Shaping an antibody interface against an addiction module antitoxin

A tryptophan in a long loop is the most distinctive residue of this site on an addiction module antitoxin from Pseudomonadota. Strands and a helix complete the surface, and the binder is an antibody Fv. Structures and effects on binding alike come from a computer model's judgment of the interface, not from measurement.

Target: MTRVSKEFIHEGRYCAEVQVELIEDDTAWSPYLSPAEVRKLECAREALRRGDLTEAAKYGRVFELMPVAAE

Starting design: VH: QVQLVQSGAEVKKPGSSVKVSCKASGYIFVASGTSWVRQAPGQGLEYLGIIAMIEDKTNYNEKFKGRVTITADKSTSTAYMELSSLRSEDTAVYYCARPDLTYYPPIGWFDVWGQGTMVTVSS VL: DVVMTQSPLSLPVTLGQPASISCRSSQSLVDSKGNTYLYWFQQRPGQSPRRLIYEASNRASGVPDRFSGSGSGTDFTLKISRVEAEDVGVYYCMQGLQPPPTFGQGTKLEIK

HC and LC mark the antibody's heavy and light chains, each numbered sequentially. Initially, HC Ile50, Ala52, Pro99, Pro105 and Trp109 surround target Trp29. HC Ile28 lies against the helix, and HC Glu55 forms a salt bridge with target Arg3. Each variant is built on and compared with the best design so far, called the reference.

What happens with HC Ala31 to Arg, Ile54 to Leu, Tyr104 to Ile and Trp109 to Tyr?

Result: Predicted binding is reduced, and the model cannot place the antibody reliably. In the reference, HC Ala31 rests against target Val38, where a long, charged arginine may fit poorly, though any of the mutations could be responsible.

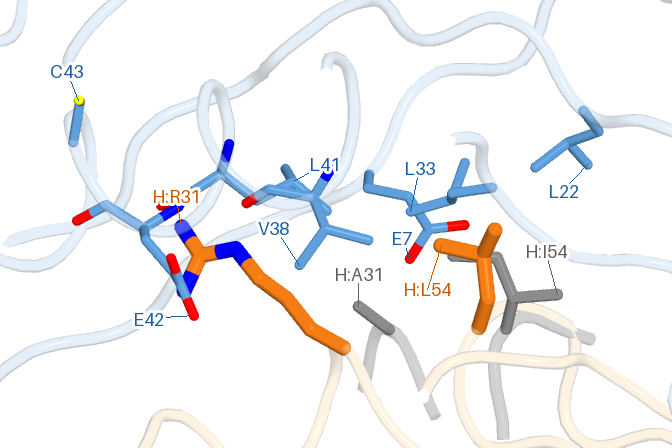
HC Ile54 to Leu and Ala31 to Arg are overlaid on the reference pose, with old side chains gray, new ones orange, and target residues including Leu22 and Val38 blue. In every panel, a dashed line is a polar contact in that particular model; the text goes by what most predictions agree on, which may be fewer bonds.

How about HC Tyr27 to Phe, Ile50 to Leu, Lys57 to Gln and Gly108 to Asp?

Result: Predicted binding is essentially unchanged, so the reference stays. HC Leu50 keeps target Trp29 but loses Ala28, while HC Gln57 meets target Pro31 as lysine does. A shift brings HC Asn59 and LC Pro99 against target Trp29, perhaps balancing the loss.

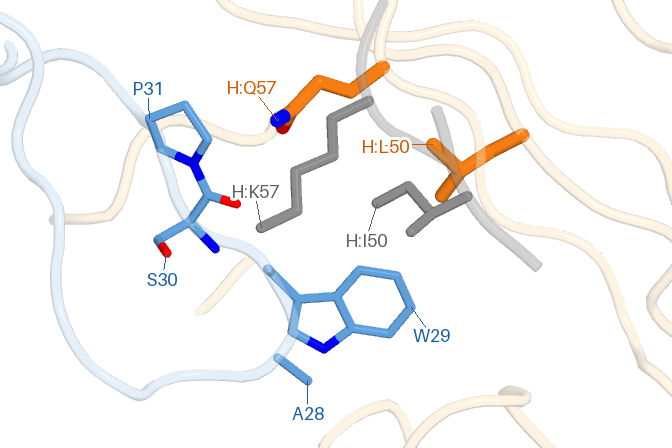
HC Lys57 to Gln and Ile50 to Leu appear beside target Ala28, Trp29 and Pro31.

What follows from HC Ile54 to Lys, Glu55 to Tyr, Tyr104 to Leu and Pro105 to Trp?

Result: Predicted binding is reduced, with no dependable pose. Tyrosine cannot reproduce the salt bridge to target Arg3, and lysine puts a charge where isoleucine meets target Leu22 and Pro31. Both are plausible costs.

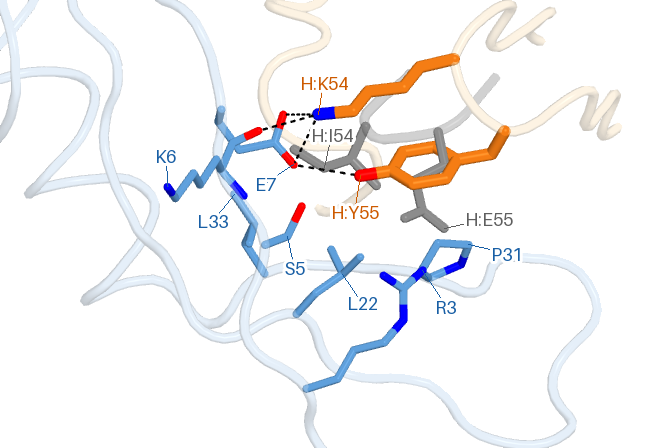
HC Glu55 to Tyr and Ile54 to Lys are shown with target Arg3, Glu7 and Leu22.

What do HC Ala31 to Ser, Leu101 to Met and Pro105 to Val do?

Result: They reduce predicted binding and leave the placement uncertain. In the reference, HC Pro105 touches target Trp29 and Tyr32. Proline stiffens loops and sits well against aromatic rings, so its loss may matter.

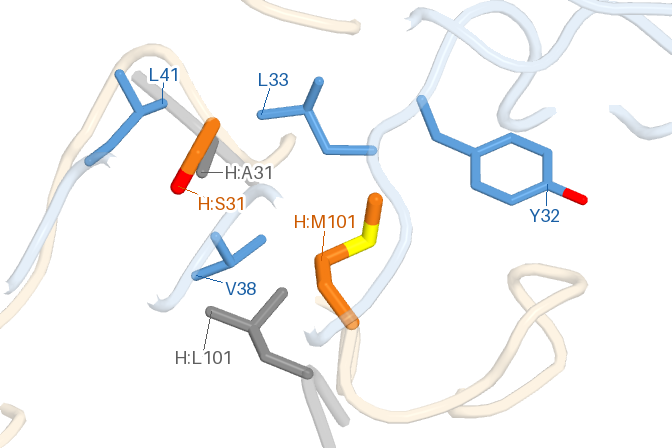
HC Ala31 to Ser and Leu101 to Met appear near target Tyr32, Leu33 and Val38.

What about HC Tyr27 to Met, Ile28 to Arg and Pro105 to Leu?

Result: Predicted binding is reduced, and no trustworthy pose emerges. The original HC Ile28 lies against target Leu41, Glu42 and Arg45. Arginine may suit their nonpolar portions less well, but losing the proline is another candidate.

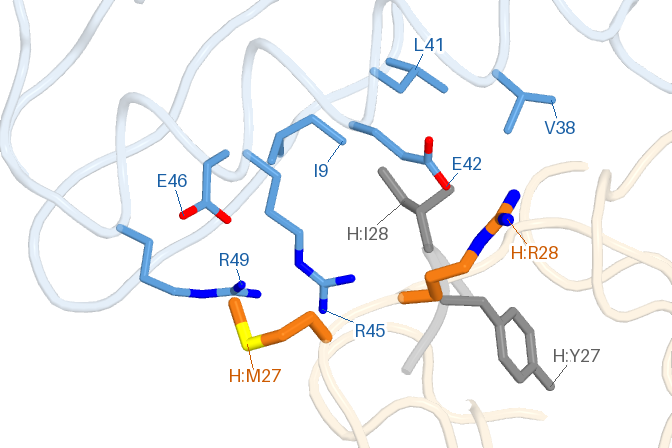
HC Ile28 to Arg and Tyr27 to Met are overlaid on the reference pose near target Leu41, Glu42 and Arg45.

How do HC Ile28 to Leu, Val30 to Ile and Ile50 to Trp fare?

Result: Predicted binding is improved, and this variant becomes the reference. HC Leu28 keeps the helix contacts and adds target Ile9, which HC Ile30 also reaches where valine has no steady partner. HC Trp50 gives up target Ala28 but offers Trp29 a broad aromatic surface. As the pose shifts, HC Tyr104 gains target Ser34 and Pro35. Fuller hydrophobic packing is a likely explanation, though no one mutation can be singled out.

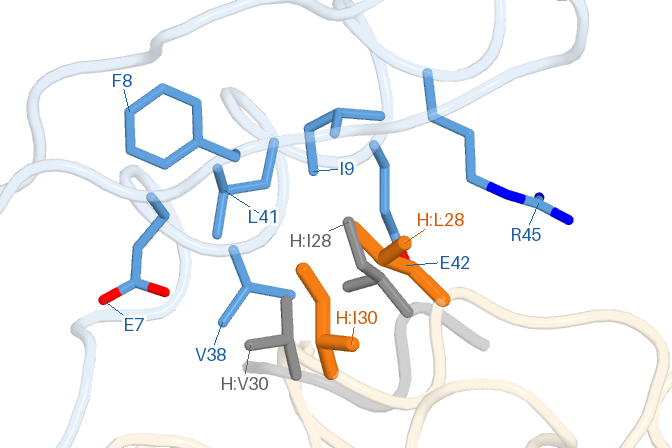
HC Ile28 to Leu and Val30 to Ile are shown with target Ile9, Leu41 and Arg45.

What comes of HC Leu28 to Asn, Tyr104 to Met, Pro105 to Trp and Trp109 to Leu?

Result: Predicted binding is sharply reduced. Polar HC Asn28 touches target Val38 and Glu42 but loses Ile9, Leu41 and Arg45. HC Ile30 also leaves target Ile9, and HC Met104 loses target Pro35. A new backbone hydrogen bond between HC Trp105 and target Tyr32 apparently cannot compensate.

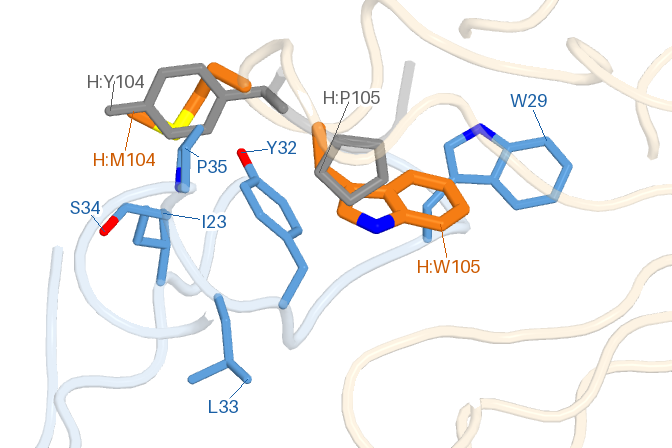
HC Tyr104 to Met and Pro105 to Trp appear with target Trp29, Tyr32 and Pro35.

What is the effect of HC Trp50 to Ile, Thr102 to Val, Tyr104 to Arg and Trp109 to Ile?

Result: The combination reduces predicted binding. HC Tyr104 spans target Ile23, Tyr32, Ser34 and Pro35, whereas arginine only grazes Tyr32. In the shifted pose, HC Ile50 still meets target Trp29, but HC Ile109 and Pro105 do not, suggesting a looser fit around the loop.

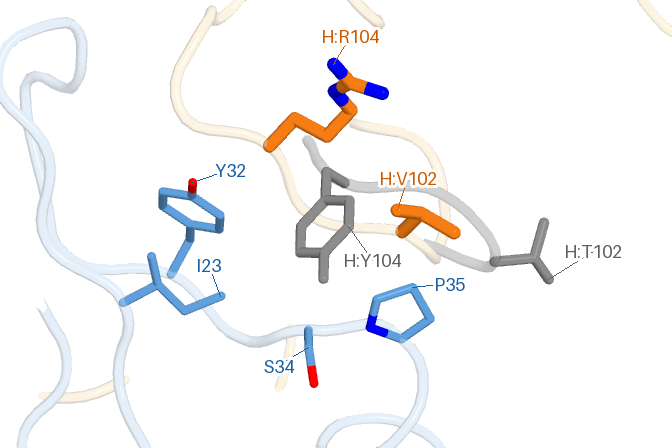
HC Tyr104 to Arg and Thr102 to Val are drawn with target Ile23, Tyr32 and Pro35.

What if HC Leu28 to Ile and Tyr103 to Asn join LC Gly96 to Ala and Pro99 to Asp?

Result: Predicted binding is about the same, and the reference is kept. HC Ile28 loses target Ile9 but gains a backbone hydrogen bond with Glu42, possibly an even trade. The other mutated positions keep their contacts, although HC Pro105 slips off target Trp29.

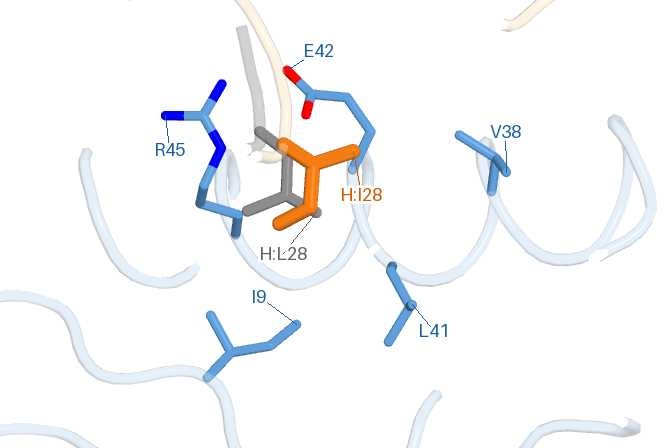
HC Leu28 to Ile is shown beside target Ile9, Leu41 and Glu42.

How does the design respond to HC Leu28 to Phe, Lys57 to Glu, Thr102 to Ser and Pro105 to Glu?

Result: Predicted binding is greatly reduced, without a reliable pose. Phenylalanine may crowd leucine's place on the helix, and glutamate replaces the proline against target Trp29 and Tyr32 with a charge that could be costly to bury.

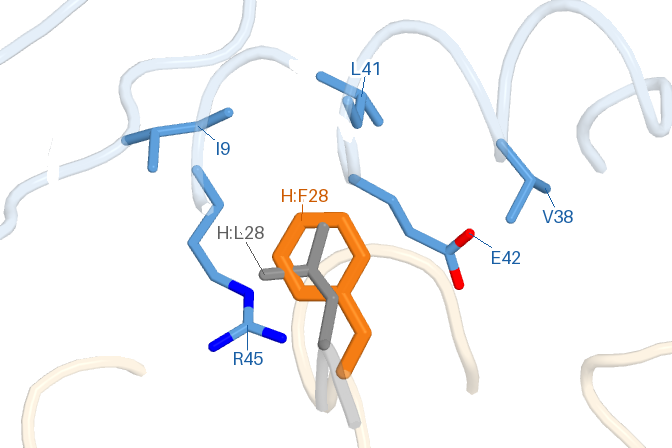
HC Leu28 to Phe appears with target Ile9, Leu41 and Arg45.

What about HC Ile54 to Leu, Glu55 to Asp, Tyr104 to Arg and Trp109 to Ile?

Result: Predicted binding is reduced. The pose moves and HC Leu54 adds target Tyr32, but HC Asp55 loses the salt bridge to target Arg3, perhaps because aspartate is one carbon shorter. HC Arg104 retains only target Tyr32, and HC Ile109 and Pro105 lose target Trp29.

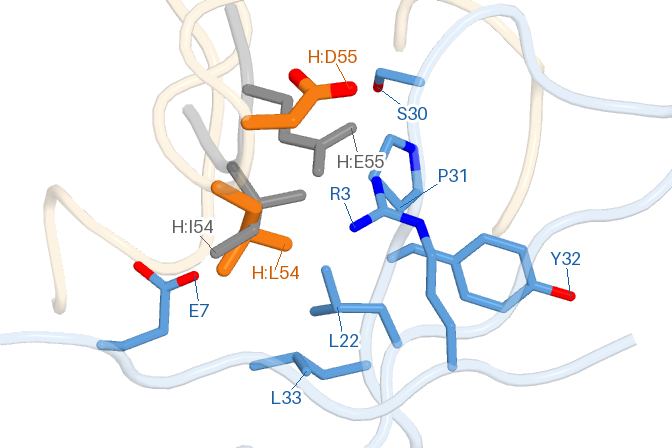
HC Ile54 to Leu and Glu55 to Asp are drawn with target Arg3, Leu22 and Tyr32.

What happens with HC Lys57 to Gln and Thr102 to Phe, plus LC Leu97 to Phe?

Result: Predicted binding is strongly reduced. The new side chains only brush the target, so their contacts do not explain the drop. The cost may be indirect, as HC Ile30, Leu101 and Pro105 lose target Ile9, Val38 and Trp29, respectively.

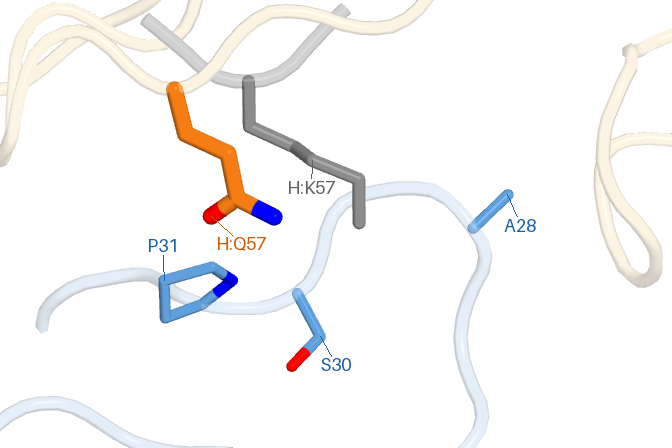
HC Lys57 to Gln is shown near target Ala28, Ser30 and Pro31.

How do HC Leu28 to Gly and Thr102 to Ser fare alongside LC Pro99 to Gln?

Result: Together they reduce predicted binding. Without a side chain, HC Gly28 abandons target Ile9, Leu41 and Glu42 and merely skims Arg45. The other mutations preserve their contacts, making the missing leucine a plausible cause.

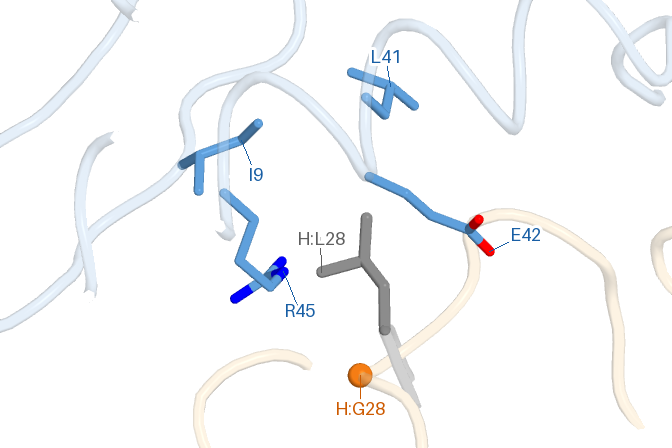
HC Leu28 to Gly appears beside target Ile9, Leu41, Glu42 and Arg45.

What do HC Ala31 to Glu, Glu55 to Asp and Thr102 to Met do?

Result: Predicted binding is greatly reduced, and the model settles on no convincing pose. In the reference, HC Ala31 lightly touches target Leu33, Val38 and Leu41, a nonpolar patch that probably suits a larger, charged glutamate poorly. Shortening HC Glu55 may again cost the salt bridge to target Arg3.

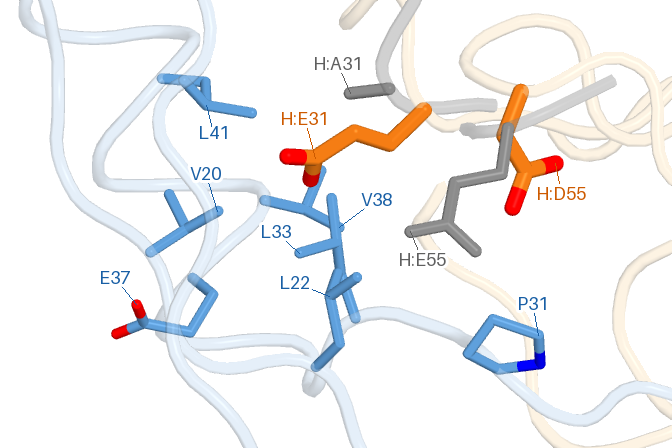
HC Glu55 to Asp and Ala31 to Glu are overlaid on the reference pose near target Leu22, Leu33, Val38 and Leu41.

What follows from HC Leu28 to Ile, Tyr103 to Asn and Tyr104 to Arg?

Result: Predicted binding is reduced. In a shifted pose, HC Arg104 forms a salt bridge with target Asp25 but loses Ile23, Ser34 and Pro35. The other two mutations appear in an earlier neutral variant, suggesting that this charge pair is a poor substitute for tyrosine's broad packing.

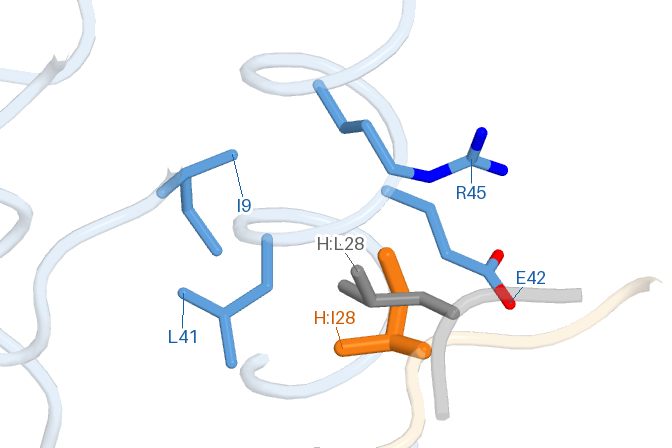
HC Leu28 to Ile is drawn with target Ile9, Leu41, Glu42 and Arg45.

How about HC Ile54 to Leu, Pro99 to Glu, Tyr103 to Asp and Trp109 to Ile?

Result: Predicted binding is improved, and all four mutations enter the reference. HC Leu54 keeps target Glu7, Leu22 and Leu33 and adds Pro31 and Tyr32. HC Glu99 reaches target Trp29, unlike the proline it replaces, and HC Ile109 keeps hold of the same ring. HC Asp103 only skims target Tyr32 and Leu33. The pose shifts toward the strands: HC Ile30 trades target Ile9 for Glu7, HC Glu55 gains a backbone hydrogen bond with target Glu7, and HC Ser75 meets target His10, while HC Leu28 and Leu101 leave target Leu41 and Val38. HC Leu54 and Ile109 also occur in losing variants, so the gain probably depends on the combination.

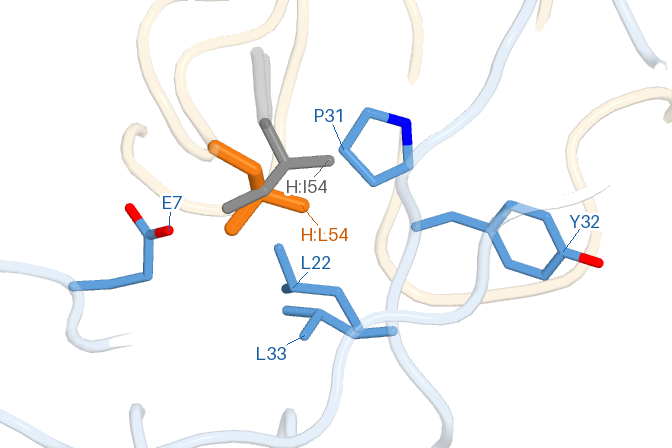
HC Ile54 to Leu is shown among target Glu7, Leu22, Pro31, Tyr32 and Leu33.

What comes of HC Trp50 to Ile, Met53 to Leu, Thr102 to Val and Ile107 to Pro?

Result: Predicted binding is sharply reduced. HC Ile50 hardly reaches target Trp29, and HC Glu99, Pro105 and Ile109 all lose it. New contacts, including HC Tyr47 and Asn59 with target Trp29 and HC Val102 with target Pro35, apparently fall short. The smaller side chain at HC position 50 may loosen the pocket, or HC Pro107 may reshape its loop without touching the target.

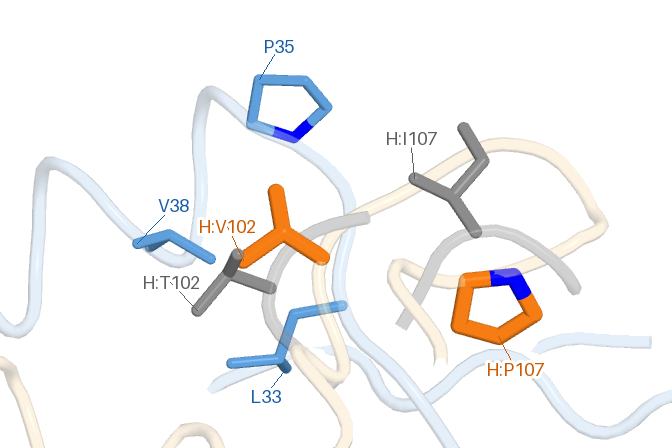
HC Thr102 to Val and Ile107 to Pro appear with target Leu33, Pro35 and Val38.

The best design overall carries HC Ile28 to Leu, Val30 to Ile, Ile50 to Trp, Ile54 to Leu, Pro99 to Glu, Tyr103 to Asp and Trp109 to Ile, with the light chain unchanged. Its predicted binding is greatly improved over the start, though the model is only moderately confident of the interface.

Final design: VH: QVQLVQSGAEVKKPGSSVKVSCKASGYLFIASGTSWVRQAPGQGLEYLGWIAMLEDKTNYNEKFKGRVTITADKSTSTAYMELSSLRSEDTAVYYCAREDLTDYPPIGIFDVWGQGTMVTVSS VL: DVVMTQSPLSLPVTLGQPASISCRSSQSLVDSKGNTYLYWFQQRPGQSPRRLIYEASNRASGVPDRFSGSGSGTDFTLKISRVEAEDVGVYYCMQGLQPPPTFGQGTKLEIK

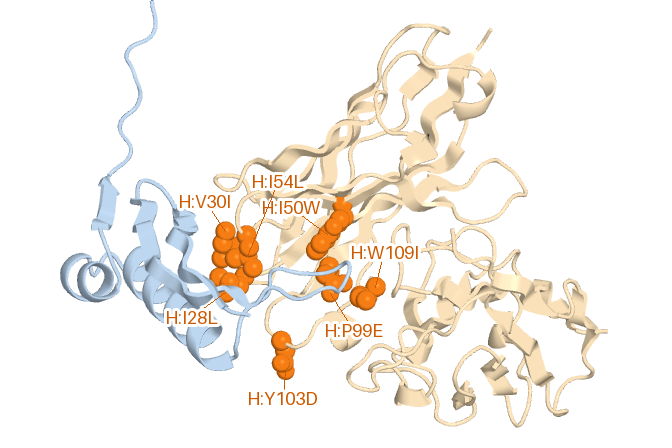
The whole final complex is shown with the target pale blue, the antibody pale orange, and side chains that differ from the start as orange spheres.

Against this target, the predictions favor a close-fitting, mostly nonpolar pocket around target Trp29. HC Trp50, Glu99, Pro105, Ile109 and Phe110 form it with LC Tyr37 and Pro101, and LC Gly96 adds a backbone hydrogen bond. They also favor medium aliphatic side chains at HC positions 28, 30 and 54, a small alanine at HC position 31, and the ring of HC Tyr104 against target Tyr32. Salt bridges join HC Glu55 to target Arg3 and LC Lys33 to target Asp25.

The predictions disfavor variants that replace HC Pro105 or Tyr104, shorten HC Glu55, put a charge at HC position 31, or stray from leucine or isoleucine at HC position 28. Because the mutations come in groups, these are patterns across variants, and the share of any single residue remains an inference.